# Shaping a nanobody against a VRR-NUC domain-containing protein

The surface this nanobody covers on its target, a VRR-NUC domain-containing protein, centers on a largely hydrophobic strand, flanked by helices rich in charged and polar residues and by loops bearing aromatic rings. All structures and binding effects here are computed predictions, not laboratory measurements.

Target: MSKKKKLWSKQSIYTTVDGLEVSMDSSWETAFAKRLDELGVKWVRDESMHFLYHTIRGRKRKYIPDFYLPDYGVYIEVKGYWTDAARHKMKDVQEKNPIKIVILESLDEINNFEVPLI

Starting nanobody: QVQLVESGGGLVQPGGSLRLSCAASGFTFSKYSMAWFRQAPGKEREGVSWLSSFFRRATYVDSVKDRFTISRHNANNTVYLQMNMLKPEDTAIYYCAASPADPLRLSPGFFYYWGQGTQVTVSS

Numbering is sequential along each chain, not an antibody scheme. Residues belong to the nanobody unless labelled as the target's. Each mutant is made from, and compared with, the best design so far: the incumbent.

## 1. Ser107 and Tyr113

Q: In CDR3, Ser107 grazes target Arg87, while Tyr113 hydrogen-bonds to target Lys91 and Glu95. What happens with methionine in place of Ser107 and phenylalanine in place of Tyr113?

A: Predicted affinity is far lower, and no reliable pose emerges. Losing the tyrosine hydroxyl may contribute.

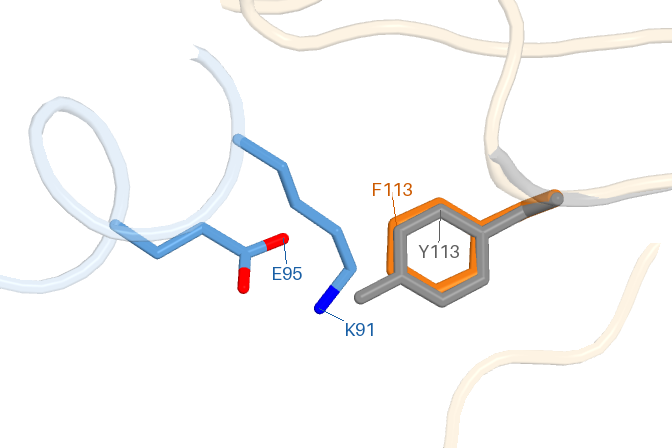
Phenylalanine (orange) in place of Tyr113 (gray), overlaid on the incumbent's pose beside target Lys91 and Glu95 (blue). Throughout, dashed lines are the polar contacts of just the one model drawn; some don't hold up in repeat predictions, and the text doesn't count them.

## 2. Arg105 and Ser107

Q: CDR3's Arg105 forms a salt bridge with target Glu109, and Ser107 skims target Arg87. What about threonine in place of Arg105 and alanine in place of Ser107?

A: The pair is expected to hurt badly. The binding geometry becomes uncertain, perhaps because threonine cannot supply the positive charge.

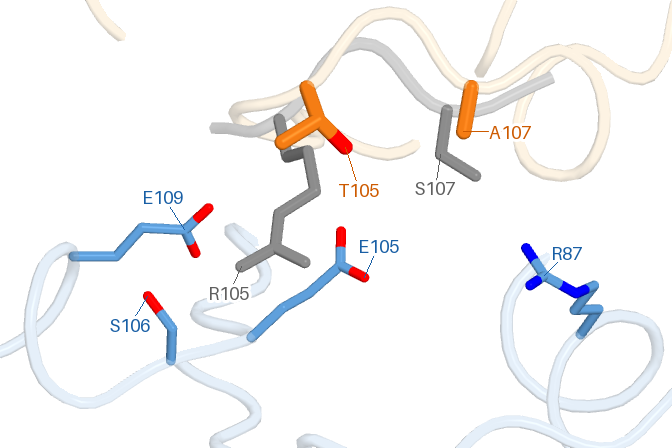
Thr105 and Ala107 with target Arg87, Glu105 and Glu109.

## 3. Ala101 and Phe110

Q: In CDR3, Ala101 hardly reaches the target, whereas Phe110 rests against target Trp82, Arg87, Ile103 and Glu105. How do isoleucine in place of Ala101 and lysine in place of Phe110 fare?

A: Predicted affinity is lower. Ile101 meets target Ile103, and Lys110 pairs with target Glu105 but abandons the ring's other partners. A salt bridge probably compensates poorly for that packing.

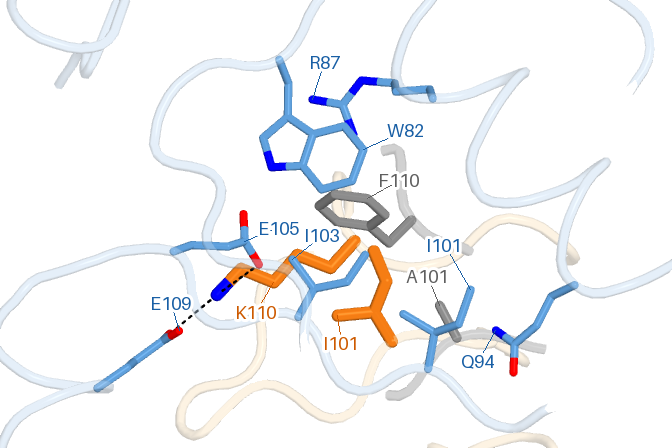
Ile101 and Lys110 with target Trp82, Ile103 and Glu105.

## 4. Phe55 and Tyr112

Q: CDR2's Phe55 covers target Val102, Phe113 and Pro116; CDR3's Tyr112 contacts target Lys91 and hydrogen-bonds to target Arg87's backbone. What follows from asparagine in place of Phe55 and tryptophan in place of Tyr112?

A: This mutant is strongly disfavored by the calculation and cannot be placed reliably. Polar asparagine plausibly suits that hydrophobic patch poorly.

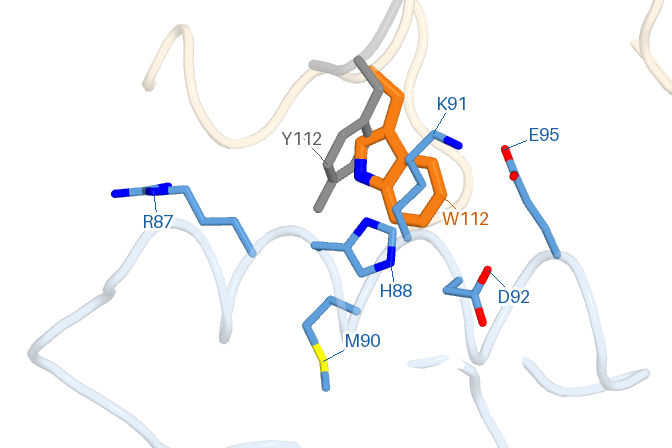
Trp112 overlaid on the incumbent's pose, near target Arg87 and Lys91.

## 5. Pro100 and Ala101

Q: CDR3's Pro100 touches target Gln94 and bonds through its backbone to target Lys100; Ala101 makes only glancing contacts. What about threonine in place of Pro100 and isoleucine in place of Ala101?

A: Predicted affinity is higher, and both substitutions carry forward. Thr100 hydrogen-bonds to target Gln94 and the backbones of target Ile99 and Ile101. The nanobody's Ile101 nestles against target Met90, Gln94 and Ile103. Threonine offers a hydroxyl and a backbone NH that proline lacks, while isoleucine probably fills spare room.

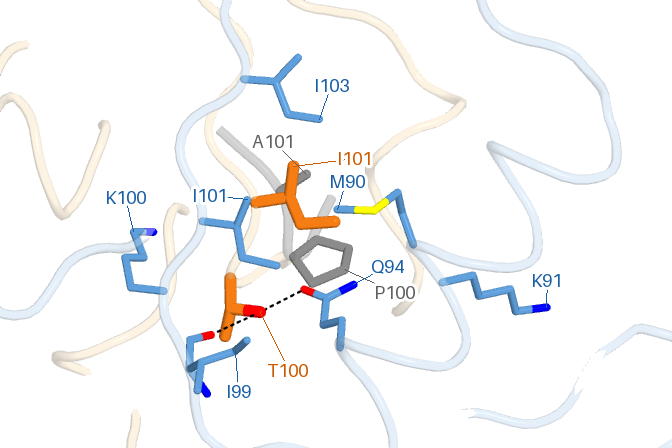
Thr100 and Ile101 with target Met90, Gln94 and Ile103.

## 6. Ser99 and Tyr112

Q: CDR3's Ser99 now hydrogen-bonds to target Gln94, and Tyr112 leans on target Lys91. What comes of threonine in place of Ser99 and tryptophan in place of Tyr112?

A: Predicted affinity is about unchanged, so the incumbent stays. Trp112 adds contact with target Met90 and a hydrogen bond to target Gln94, while Thr99 loses serine's bond. The effects may cancel.

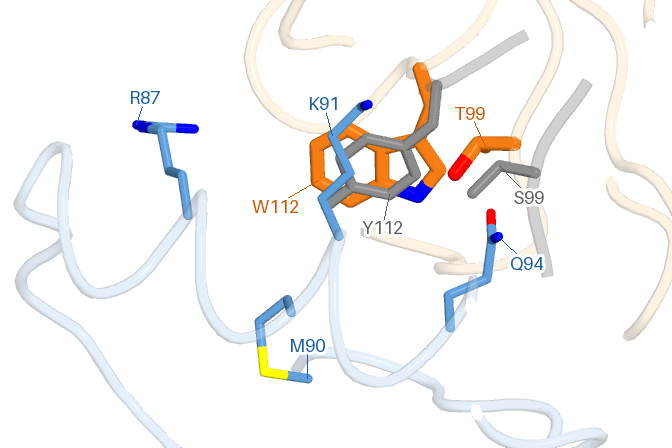
Thr99 and Trp112 with target Met90, Lys91 and Gln94.

## 7. Phe54 and Phe110

Q: CDR2's Phe54 sits among target Tyr72, Val74, Val102, Phe113 and Pro116; Phe110 touches target Trp82 and Ile103. How about tyrosine in place of Phe54 and valine in place of Phe110?

A: A much weaker binder is expected, with no dependable pose. Burying a hydroxyl, shrinking residue 110, or both could be responsible.

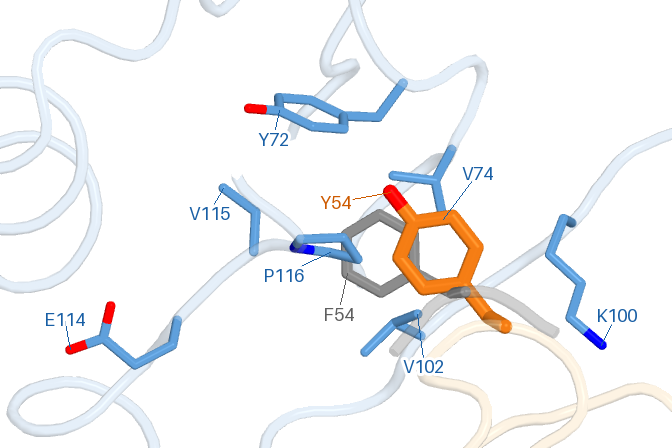
Tyr54 with target Tyr72, Val74, Val102 and Pro116.

## 8. Ser99 and Ile101

Q: Ser99 bonds to target Gln94, and Ile101 contacts target Met90, Gln94 and Ile103. What happens with arginine in place of Ser99 and phenylalanine in place of Ile101?

A: Together they are expected to hurt greatly. The pose is unresolved, though two larger side chains might crowd this stretch.

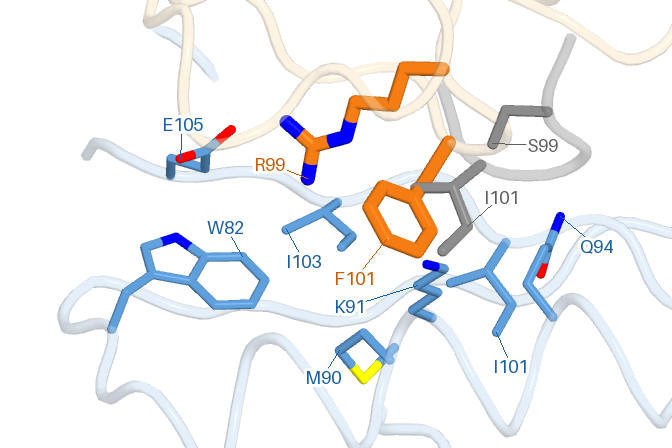
Arg99 and Phe101 with target Met90, Gln94 and Ile103.

## 9. Ser53 and Phe110

Q: CDR2's Ser53 hydrogen-bonds to target Lys100, while Phe110 lies against target Trp82 and Ile103. What of tryptophan in place of Ser53 and lysine in place of Phe110?

A: Predicted affinity is much lower. Trp53 presses on target Val74 and Lys100, but that lysine loses its bonds to residues 33 and 53. Lys110 again trades hydrophobic packing for target Glu105. Both exchanges may be costly.

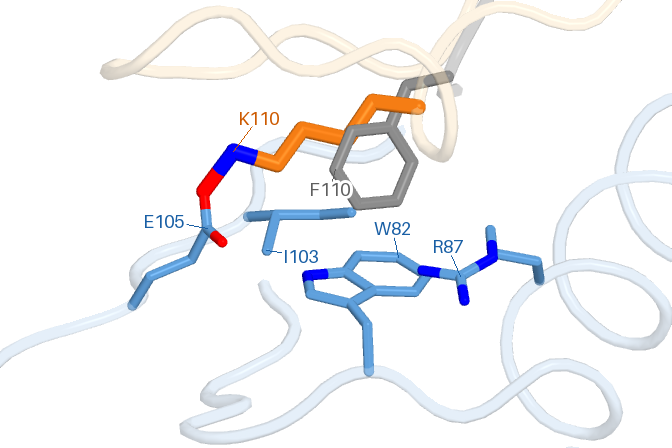
Lys110 with target Trp82, Ile103 and Glu105.

## 10. Ile101 and Phe110

Q: Ile101 and Phe110 share target Ile103 as a partner. How do alanine in place of Ile101 and leucine in place of Phe110 compare?

A: The calculation strongly disfavors them. Leu110 still reaches target Trp82 and Ile103, but Ala101 scarcely touches anything, and Ser33, Ser99 and Thr100 lose hydrogen bonds. Isoleucine may brace the loop, although leucine could share the blame.

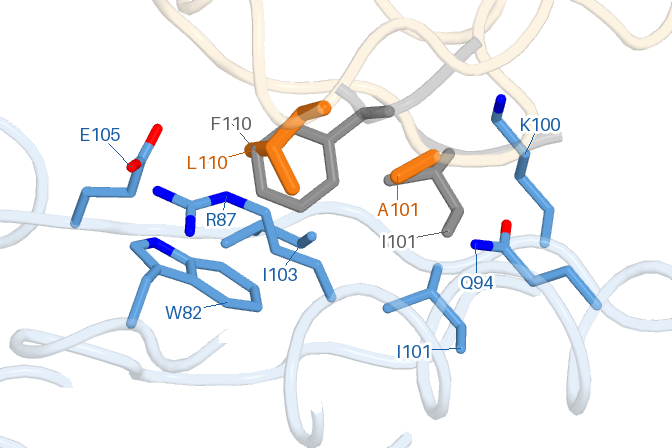
Ala101 and Leu110 with target Trp82, Gln94 and Ile103.

## 11. Phe54 and Tyr113

Q: Phe54 occupies the patch around target Val102; Tyr113 now only brushes target Glu95. What about asparagine in place of Phe54 and lysine in place of Tyr113?

A: This is expected to be a far weaker binder. No trustworthy pose results, and losing Phe54's extensive packing is a likely contributor.

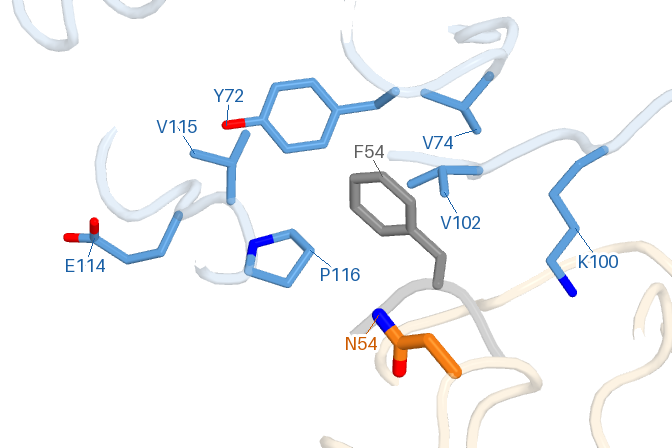
Asn54 overlaid on the incumbent's pose, near target Tyr72, Val74 and Val102.

## 12. Leu104 and Tyr112

Q: CDR3's Leu104 touches target Glu109, and Tyr112 touches target Lys91. What follows from phenylalanine in place of each?

A: The pair is expected to help, and joins the incumbent. Phe104 contacts target Leu104, Glu109 and Asn112 and pairs its backbone with that of target Ile103. Phe112 rests on target Met90 and Lys91. Broader nonpolar contact at either site could explain the gain.

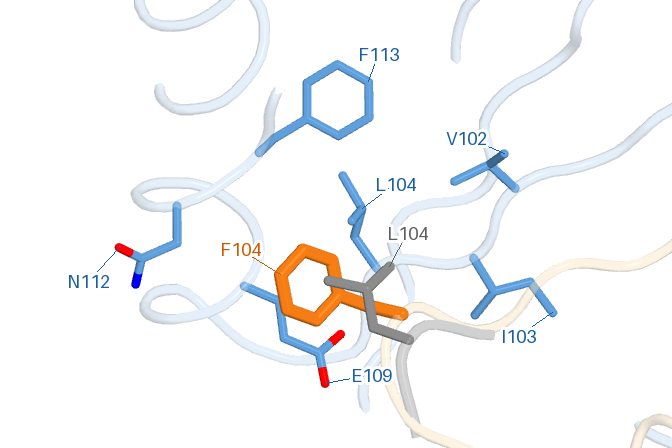
Phe104 with target Ile103, Leu104, Glu109 and Asn112.

## 13. Ser53 and Phe54

Q: Ser53 bonds to target Lys100, beside Phe54 on the hydrophobic patch. What happens with alanine in place of Ser53 and aspartate in place of Phe54?

A: Predicted affinity is far lower, with no credible pose. Removing a hydroxyl and bringing charge to a greasy surface could both be penalized.

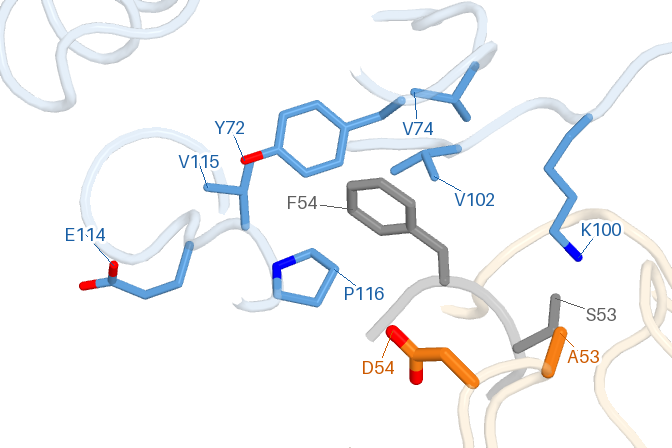
Ala53 and Asp54 overlaid on the incumbent's pose, near target Val74, Lys100 and Val102.

## 14. Thr100 and Phe110

Q: Thr100 bonds to target Gln94, Lys100 and Ile101; Phe110 contacts target Trp82 and Ile103. How about asparagine in place of Thr100 and tyrosine in place of Phe110?

A: The mutant is heavily disfavored by the calculation. Tyr110 keeps the packing and adds hydrogen bonds to target Trp82 and Glu105, but Asn100 lets go of target Gln94 and Ile101. Those losses may outweigh the additions.

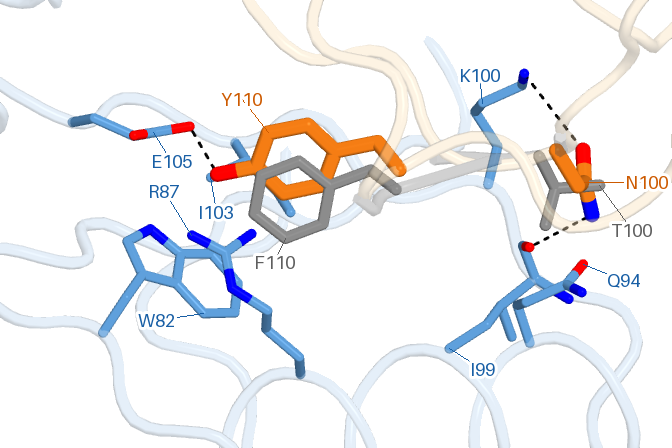
Asn100 and Tyr110 with target Trp82, Gln94, Ile99 and Glu105.

## 15. Lys31 and Ala58

Q: CDR1's Lys31 bonds through its backbone to target Lys100; CDR2's Ala58 has no lasting target contact. What comes of methionine in place of Lys31 and proline in place of Ala58?

A: A stronger binder is expected, and it becomes the incumbent. Met31 lies against target Pro98 and Ile99, nonpolar partners that probably suit it. Pro58 makes no steady contact, so contacts cannot explain any part it plays.

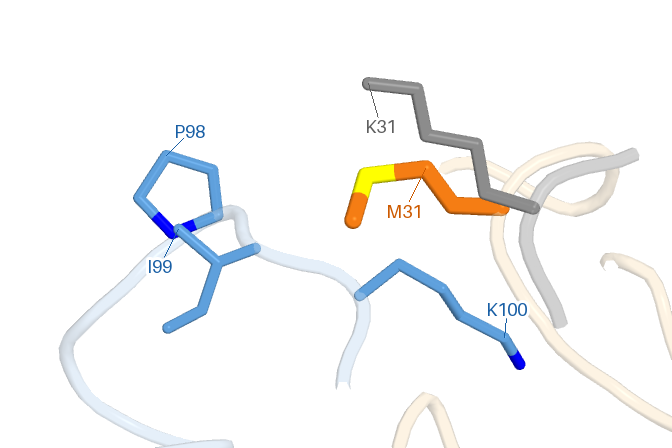
Met31 with target Pro98, Ile99 and Lys100.

## 16. Phe55 and Thr100

Q: Phe55 covers target Val102 and Phe113; Thr100 bonds to target Gln94, Ile99 and Ile101. What about histidine in place of Phe55 and tyrosine in place of Thr100?

A: These are expected to hurt severely. His55 merely grazes target Pro116. Tyr100 touches target Gln94 and bonds to target Lys100 but loses threonine's network, perhaps through sheer bulk.

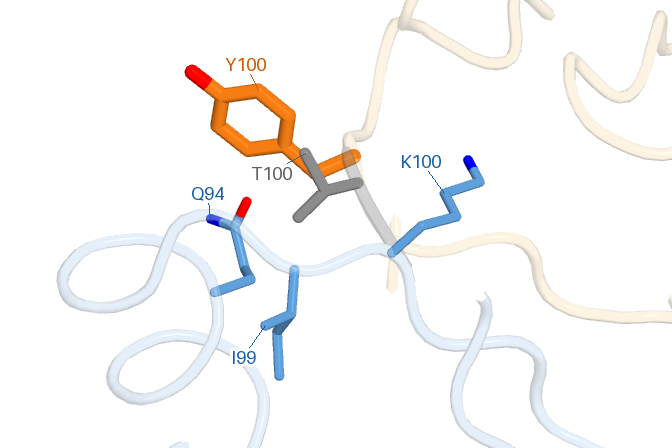
Tyr100 with target Gln94, Ile99 and Lys100.

## What this target wants

Mutant 15 is the best overall, with far higher predicted affinity than the start. It carries Met31, Pro58, Thr100, Ile101, Phe104 and Phe112.

Final sequence: QVQLVESGGGLVQPGGSLRLSCAASGFTFSMYSMAWFRQAPGKEREGVSWLSSFFRRPTYVDSVKDRFTISRHNANNTVYLQMNMLKPEDTAIYYCAASTIDPFRLSPGFFFYWGQGTQVTVSS

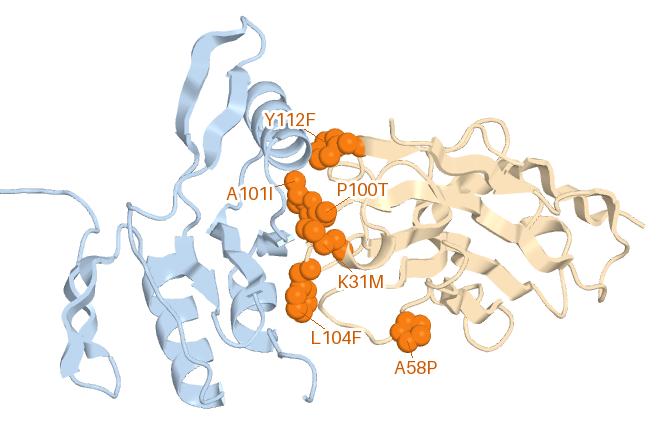
The final complex, with the target pale blue, the nanobody pale orange and substituted side chains as orange spheres.

Because substitutions come in pairs, individual preferences are inferences. The predictions favor a CDR3 that pairs its backbone with the target's strand through Thr100, Asp102 and Phe104, with a small hydroxyl-bearing side chain at 100, a branched hydrophobe at 101 and aromatic rings at 104 and 112.

Around that core, they favor phenylalanines at 54 and 55 over target Val102, another at 110 against target Trp82, and methionine at 31. The favored designs also keep Ser53 and Asp102 bonded to target Lys100, and Arg105 near target Glu109.

The predictions argue against polar or charged replacements at 54 and 55, lysine at 110, shrinking residue 101, and bulky side chains at 53, 99 or 100.